A helical minibinder against a UreE domain protein from Metallosphaera

A binder at this site had to cover a few exposed hydrophobic side chains while accommodating charges of both signs around them. The target, a urease accessory protein UreE C-terminal domain-containing protein from Metallosphaera, presented a leucine and a methionine beside an acidic patch, with lysine and arginine residues farther along. All structures and binding outcomes here were computed from models, not measured.

Target sequence: MIPMDTNEKKEVIELEVDRKQIEQGRVKVEGTVINIRGLKDGDVFDAMNKRWRLVQRKERVLHLKLDDVLKAFNLGYAIGNLHMRAMISGNDLYIPLEDPNLEEELRDFNPDIQEIKFVPNVEIPIRVKMVDFTDH

Starting binder, 71 residues: SSPRRRLELRLARSRLRESLEDFRELRQFVRESRQANGNGGGLSPEERAEVRKATLEFRHDLRRYRRILAQ

A model of the two together, with the target as the first chain:
């Protein structure tokens, strides 16, 4: 049971991380690896006798409007074939700007560059069974 | 066509580089942890899961890269 006096506050320190570190579930701070598995942007947690707030860094993305059914289908097909991560919010599609030529390749879809906290939310709907292989 | 194929290769290569680096870093972390603990090679369930995940991601990226090269 935590005494009421000890519930009074530690300073909350912001810990900026990249999306990759959140996906890995670990980040190195002052030489120490901290487990952040399952945490997301804005979450508060305790580590190294300090209280932290996880802050996901913004990254450059392409933004595209899903304002036409054929456009949306073609974008989905291209994203799938290129194995890109995607974030959809309403009719707004976001993909990471992983390569500068990506903007040119998608020019016909009228992309624009933004900086956002990118949280991919499009997954393959079929669960693939992972197998530990030793290929011959 | 050719510009699209070059984009596919660059993306696959970049992703393979990242998953290989992640795999190497995790192996180094596990190696250092085993030496500090002094137990001849016991991995925790969490460490085994992380190693398996990193290995599978690397193998998937490598297979994908090779398939694109072969096209």
């Amino acid at each position: 049971m935590i005494p009421m006096d000890t519930n009074e506050k530690k300073e909350v320190i912001e810990l900026e991380v990249d999306r990759k570190q959140i996906e890995q579930g670990r980040v190195k701070v002052e030489g120490t690896v901290i487990n952040i598995r399952g945490l997301k942007d804005g979450d508060v947690f305790d580590a190294m006798n300090k209280r932290w707030r996880l802050v996901q860094r913004k990254e450059r993305v392409l933004h595209l409007k899903l304002d036409d059914v054929l456009k949306a289908f073609n974008l989905g097909y291209a994203i799938g074939n290129l194995h890109m991560r995607a974030m959809i919010s309403g009719n707004d599609l976001y993909i990471p700007l992983e390569d500068p030529n990506l903007e040119e390749e998608l020019r016909d879809f009228n992309p624009d560059i933004q900086e956002i906290k990118f949280v991919p939310n499009v997954e393959i709907p079929i669960r693939v069974k992972m197998v530990d292989f030793t290929d011959h | 066509s050719s510009p699209r194929r070059r984009l596919e290769l660059r993306l696959a290569r970049s992703r393979l580089r990242e998953s290989l680096e992640d795999f190497r870093e995790l192996r180094q972390f596990v190696r250092e942890s085993r030496q500090a603990n002094g137990n001849g090679g016991g991995l925790s369930p969490e460490e085994r899961a992380e190693v398996r995940k990193a290995t599978l991601e690397f193998r998937h990226d490598l297979r994908r890269y090779r398939r694109i090269l072969a096209q």

The binder's first helix supplied most of the starting interface, running from the target's Leu82 and acidic Glu98, Asp99 and Glu105 to its Lys20 and Gln24. The second helix reached target Arg26, Arg37 and His83. Each candidate was made from, and compared with, the best design so far, called the template.

The first candidate changed binder arginine 4 to histidine, leucine 7 to glutamate and arginine 10 to lysine. Arg4 had grazed target Glu105, Leu7 had rested against Asp99 and Glu105, and Arg10 had formed a salt bridge with Asp99 and touched Asn101. Predicted binding was far weaker, and the binder could not be placed reliably. A new carboxylate facing the acidic patch was a plausible cause, though the three effects could not be separated.

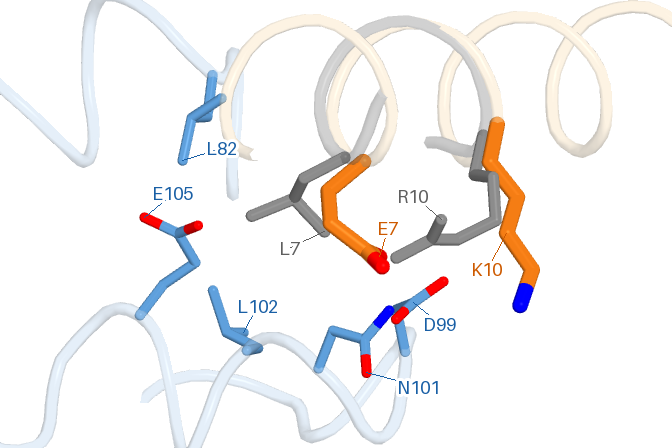
Leucine 7 to glutamate and arginine 10 to lysine, overlaid on the earlier pose near target Asp99, Asn101 and Glu105, with old side chains gray, new ones orange and target residues blue. Throughout, dashed lines are the polar contacts of just the one model drawn; the discussion ignores those that don't recur across predictions.

On the binder's second helix, arginine 63 to threonine replaced a residue with no persistent target contact. The mutation was predicted to be tolerated, and the template was unchanged. Threonine made no lasting contact either, which probably explained the indifference.

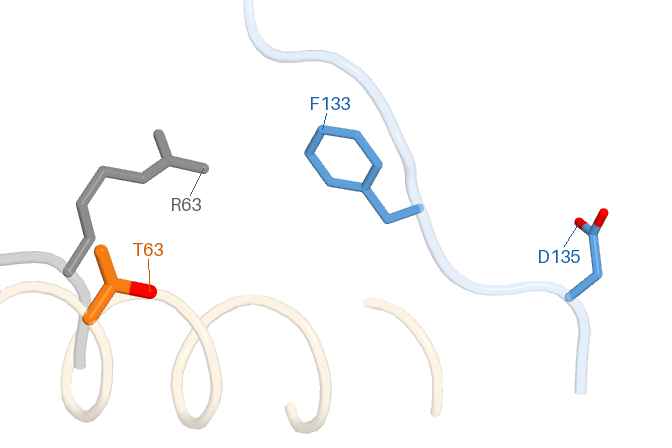
Arginine 63 to threonine, with target Phe133 and Asp135.

The next candidate combined phenylalanine 29 to isoleucine, on the first helix, with arginine 63 to threonine. Neither original residue had engaged the target consistently. It ranked higher and became the template, carrying both mutations forward. Ile29 now lay against target Val33, a natural pairing of branched hydrocarbon side chains. Since Thr63 alone had made little difference, isoleucine probably supplied the gain.

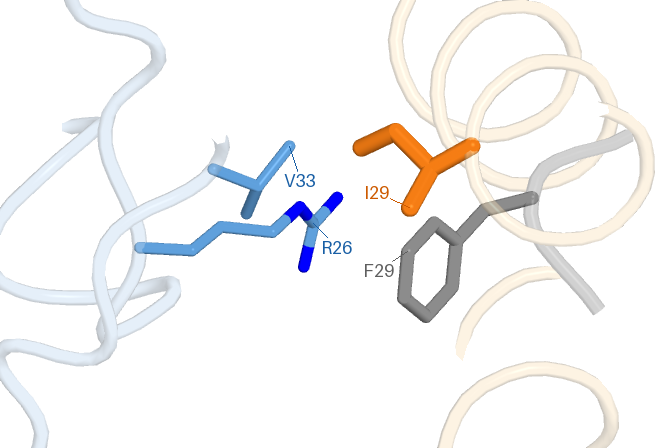
Phenylalanine 29 to isoleucine, with target Arg26 and Val33.

Glutamate 25 to alanine, leucine 26 to arginine and histidine 60 to glutamate came together. Binder Glu25 had brushed target Gln24 and Arg26, Leu26 had brushed that same arginine, and His60, on the second helix, had no regular partner. The candidate ranked far lower, with no dependable binding geometry. Removing an acid and adding a base beside target Arg26 may have created repulsion, although no mutation was tested separately.

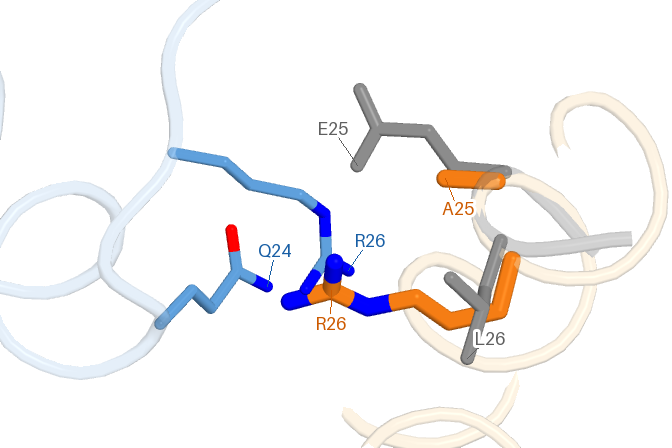
Leucine 26 to arginine and glutamate 25 to alanine, overlaid on the earlier pose near target Gln24 and Arg26.

Leucine 11 to lysine altered a first-helix residue that sat against target Leu82 and Glu98. This single mutation was predicted to be severely damaging, and no trustworthy complex emerged. Lysine might have been expected to pair with Glu98, but the result suggested that nonpolar coverage of Leu82 mattered more than a possible salt bridge.

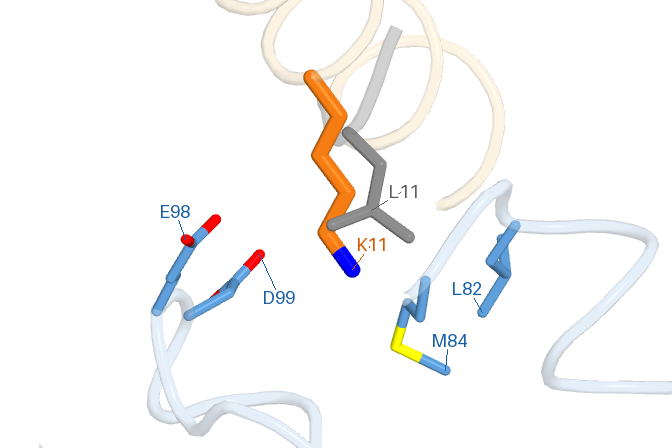
Leucine 11 to lysine, with target Leu82, Met84, Glu98 and Asp99.

Another candidate changed arginine 10 to lysine, leucine 11 to asparagine and arginine 15 to isoleucine. Binder Arg10 had engaged target Asp99 and Asn101, and Leu11 had touched Leu82 and Glu98. Arg15 had made a salt bridge to Glu98 and a hydrogen bond to the Leu82 backbone. The candidate underperformed badly in silico, and its placement was uncertain. A polar residue at position 11 was again a suspect, as was isoleucine's inability to replace the polar bonds of Arg15.

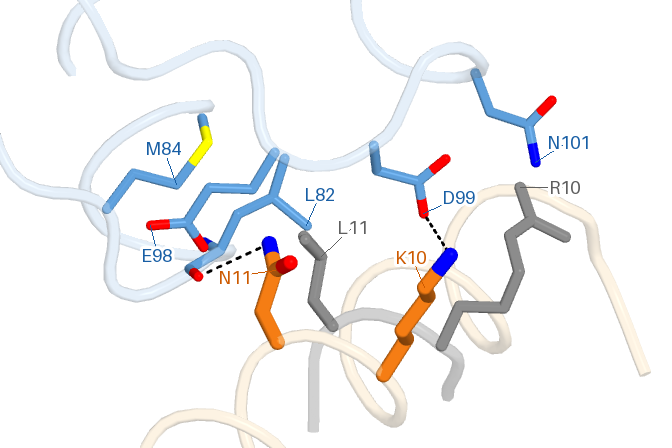
Leucine 11 to asparagine and arginine 10 to lysine, with target Leu82, Met84, Glu98, Asp99 and Asn101.

Arginine 4 to phenylalanine, arginine 15 to histidine and glutamate 46 to glutamine followed. In the template, Arg4 had skimmed target Leu82, Arg15 had bonded to Glu98 and the Leu82 backbone, and Glu46, on the second helix, had formed a salt bridge with Arg37. The set was predicted to improve binding, and all three mutations were kept. Phe4 leaned on Leu82, His15 met His83 and hydrogen-bonded to Glu98, and Gln46 touched Arg37 only lightly. Binder Leu11 also reached Met84, and Arg64 bonded to the Leu82 backbone. Fuller coverage of the hydrophobic patch may have outweighed the lost salt bridges, but the credit belonged to the set.

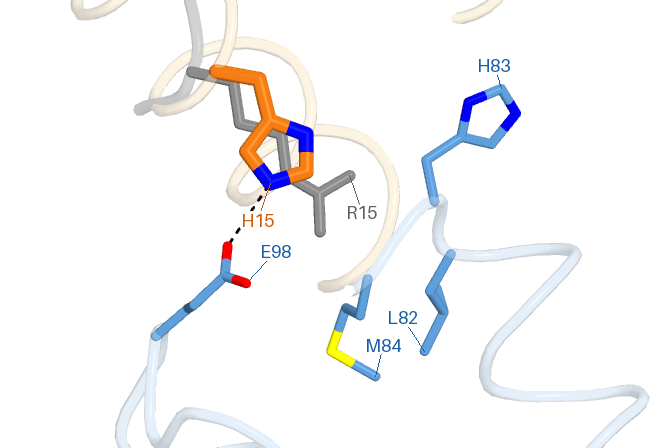
Arginine 15 to histidine, with target Leu82, His83, Met84 and Glu98.

Glutamate 50 to aspartate shortened a second-helix side chain that had lain along target Arg37 in a salt bridge. Predicted binding was stronger, and this candidate became the template. Asp50 kept the bridge, while on the first helix Glu18 gained a salt bridge to target Lys20 and Asp22 settled against the same lysine. The shorter acid may have let the helices sit more favorably across the basic region.

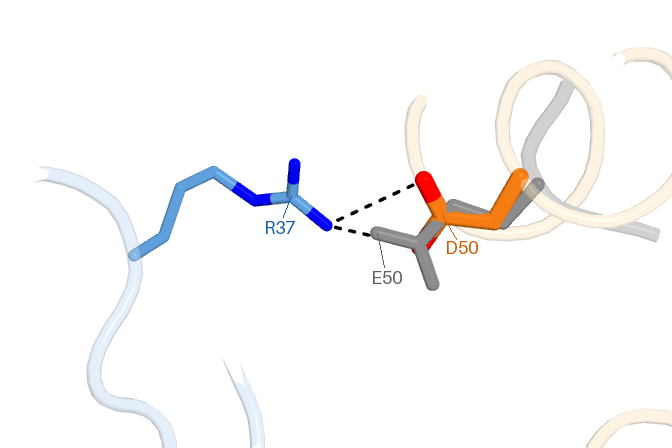
Glutamate 50 to aspartate, with target Arg37.

Glutamate 8 to methionine put a nonpolar side chain at a first-helix position bordering target Leu82. The candidate ranked far lower. Met8 reached both Ala78 and Leu82, but the binder shifted. Its Arg10 picked up target Glu105, and Ala12 and His15 gained contacts with Leu82, while Phe4 lost Leu82 and Leu7 lost both Leu82 and Asp99. A locally attractive hydrophobic contact apparently displaced more valuable ones.

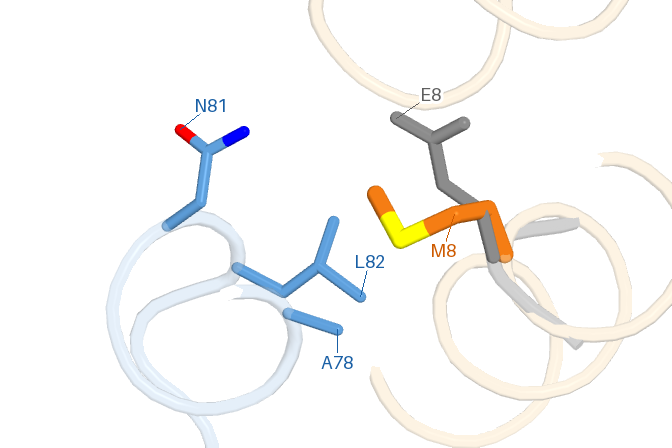
Glutamate 8 to methionine, with the old binder overlaid on the new pose near target Ala78, Asn81 and Leu82.

Glutamine 28 to alanine trimmed a first-helix residue that had no sustained contact with the target. Predicted binding was essentially unchanged, and the template stayed. Ala28 also remained out of contact, so alanine's preference for helices seemed to offer little here.

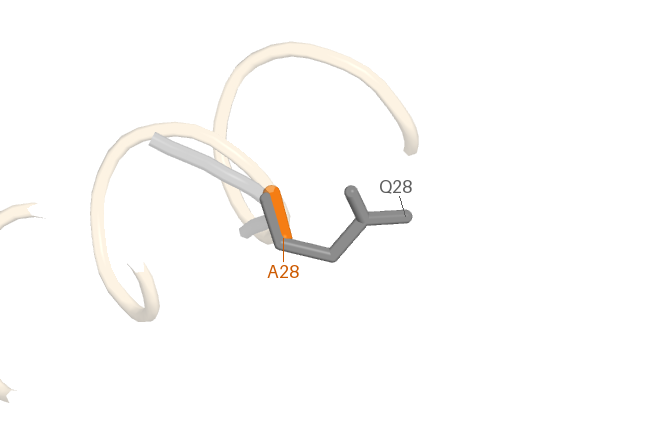
Glutamine 28 to alanine, with no target residue near enough to be drawn.

Glutamate 8 to glutamine was paired with glutamate 47 to glutamine. Binder Glu8 had touched target Leu82, whereas Glu47, on the second helix, had no stable partner. The pair was predicted to be tolerated and was not carried forward. Gln8 stayed against Leu82 and hydrogen-bonded to the backbone of target Asn81. Binder Leu7 gained Leu102, but His15 lost His83, and these changes may have offset one another. Position 8 did not appear to require a charge.

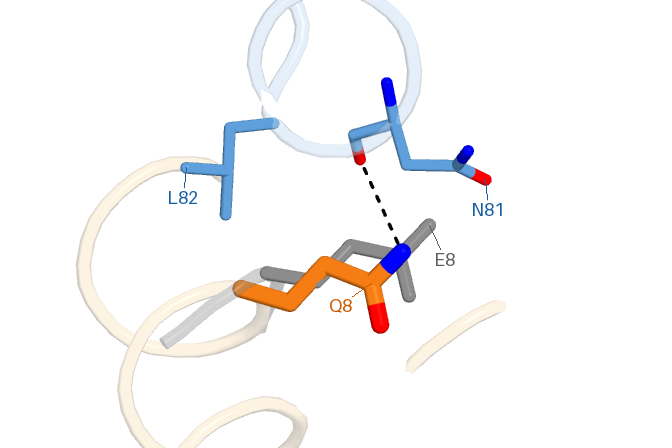
Glutamate 8 to glutamine, with target Asn81 and Leu82.

The next candidate changed histidine 15 to lysine and arginine 67 to leucine. Binder His15 had touched target His83 and bonded to Glu98, while Arg67, on the second helix, had held no lasting contact. The mutations were predicted to impair binding. Lys15 only grazed His83 and formed no bridge to Glu98. Leu67 found target Phe133, and binder Arg64 traded its bond to the Leu82 backbone for bonds to His83 and the Asn81 backbone. Losing the His15 interactions probably cost more than these additions returned.

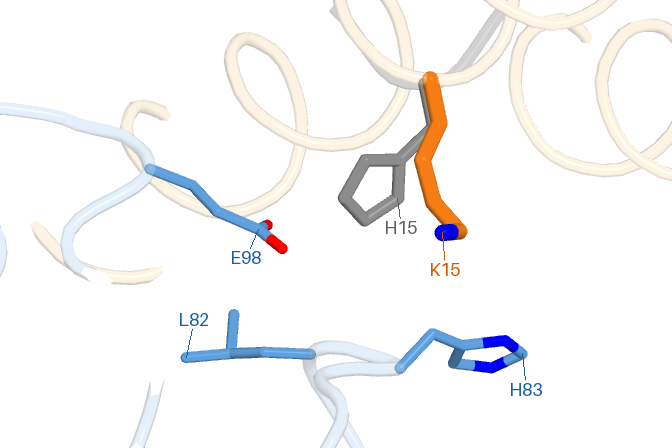
Histidine 15 to lysine, with target Leu82, His83 and Glu98.

Histidine 15 to asparagine came with aspartate 22 to tryptophan. Binder His15 had engaged target His83 and Glu98, and Asp22 had formed a salt bridge with Lys20 and a hydrogen bond with Gln24. Predicted binding was much weaker. Asn15 scarcely reached the histidine's partners, and Trp22 rested on Gln24 with neither polar bond. Binder Leu7 and Arg64 gained contacts, while Arg10, Leu11 and Gln46 lost some. Removing polar anchors at separate points on the helix likely explained the decline.

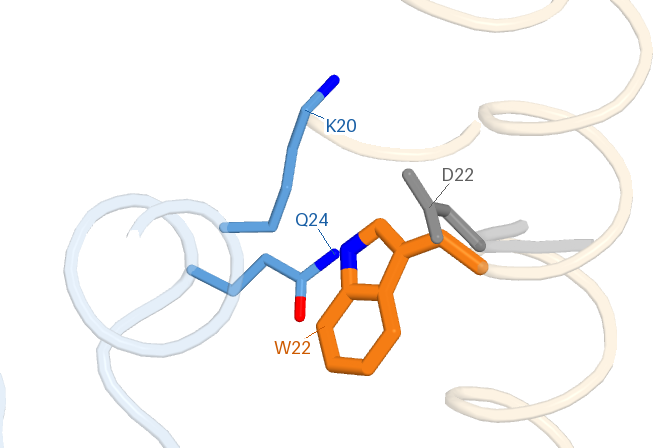
Aspartate 22 to tryptophan, with target Lys20 and Gln24.

Proline 3 to valine, leucine 11 to glutamate and aspartate 22 to glutamate were then combined. Binder Pro3 had skimmed target Glu105, Leu11 had nestled among Leu82, Met84 and Glu98, and Asp22 had held Lys20 and Gln24. The candidate underperformed by a wide margin in silico and yielded no reliable bound arrangement. Glu11 was the likeliest cause, since it would put a negative charge against hydrophobic residues and beside another acid.

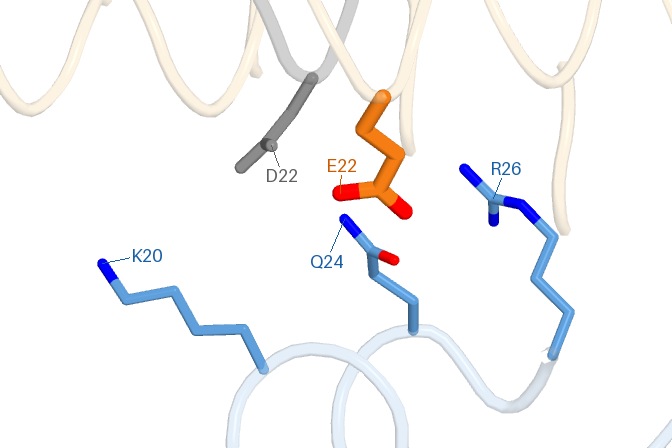
Aspartate 22 to glutamate, with target Lys20, Gln24 and Arg26.

Glutamate 47 to glutamine was also tried alone, at a binder position without a regular target partner. It ranked about level with the template, which was retained. Gln47 found no partner either, and binder Arg10 lost its contact with target Asn101 at no evident cost.

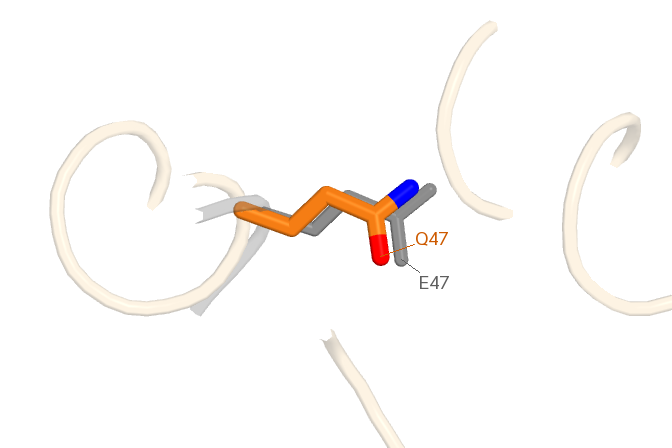
Glutamate 47 to glutamine, with no target residue close enough to show.

A further candidate changed leucine 11 to valine, aspartate 22 to glutamate and leucine 26 to valine. Binder Leu11 had contacted target Leu82, Met84 and Glu98, Asp22 had bonded to Lys20 and Gln24, and Leu26 had brushed target Arg26. It ranked lower. Val11 hardly reached the leucine's partners, Glu22 touched Gln24 without the former bonds, and Val26 remained peripheral. Binder Glu18 lost its bridge to Lys20, although Leu7 and Arg10 added contacts. Each mutation preserved chemical character, which suggested that side-chain length and shape also mattered.

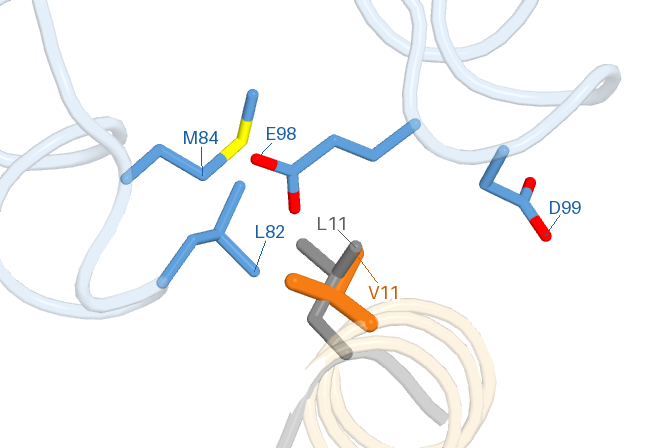
Leucine 11 to valine, with target Leu82, Met84, Glu98 and Asp99.

The best design was the template established by glutamate 50 to aspartate. It carried Phe4, His15, Ile29, Gln46, Asp50 and Thr63, ranked far higher than the starting binder, and had a confidently predicted interface.

Final binder: SSPFRRLELRLARSHLRESLEDFRELRQIVRESRQANGNGGGLSPQERADVRKATLEFRHDLTRYRRILAQ

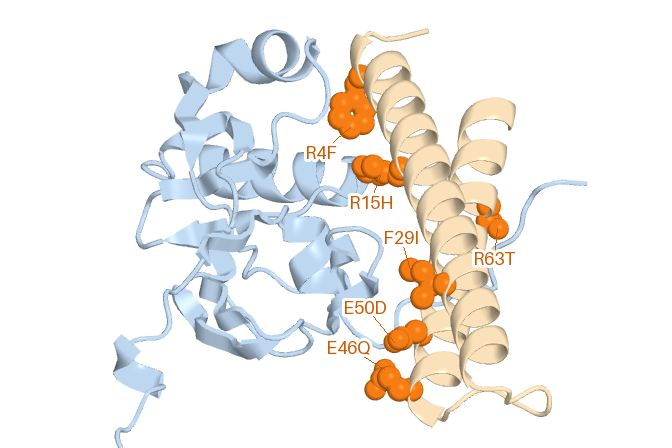
The whole final complex, with the target pale blue, the binder pale orange and side chains that differ from the start as orange spheres.

The predictions favored a binder that covered target Leu82 and Met84 with nonpolar side chains from one helical face, here Phe4, Leu7 and especially Leu11. Every candidate that replaced Leu11 ranked lower, although only lysine was tested alone. Beside this cluster, the best design used His15 to engage target His83 and Glu98, Arg10 to pair with Asp99, and Arg64 to bond to the Leu82 backbone. Farther along, the models favored isoleucine at binder position 29 against target Val33, and acids facing the basic residues: Glu18 and Asp22 for Lys20, and the short Asp50 for Arg37.

The predictions argued against charged, polar or smaller residues at binder position 11, and against methionine at position 8, where glutamate or glutamine served. With less certainty, because the mutations came in groups, they also disfavored replacing Asp22, putting lysine, asparagine or isoleucine at position 15, and setting like charges against the target's acidic patch or its Arg26. Binder positions 28, 47 and 63 accepted the substitutions tried and appeared to contribute little to the interface.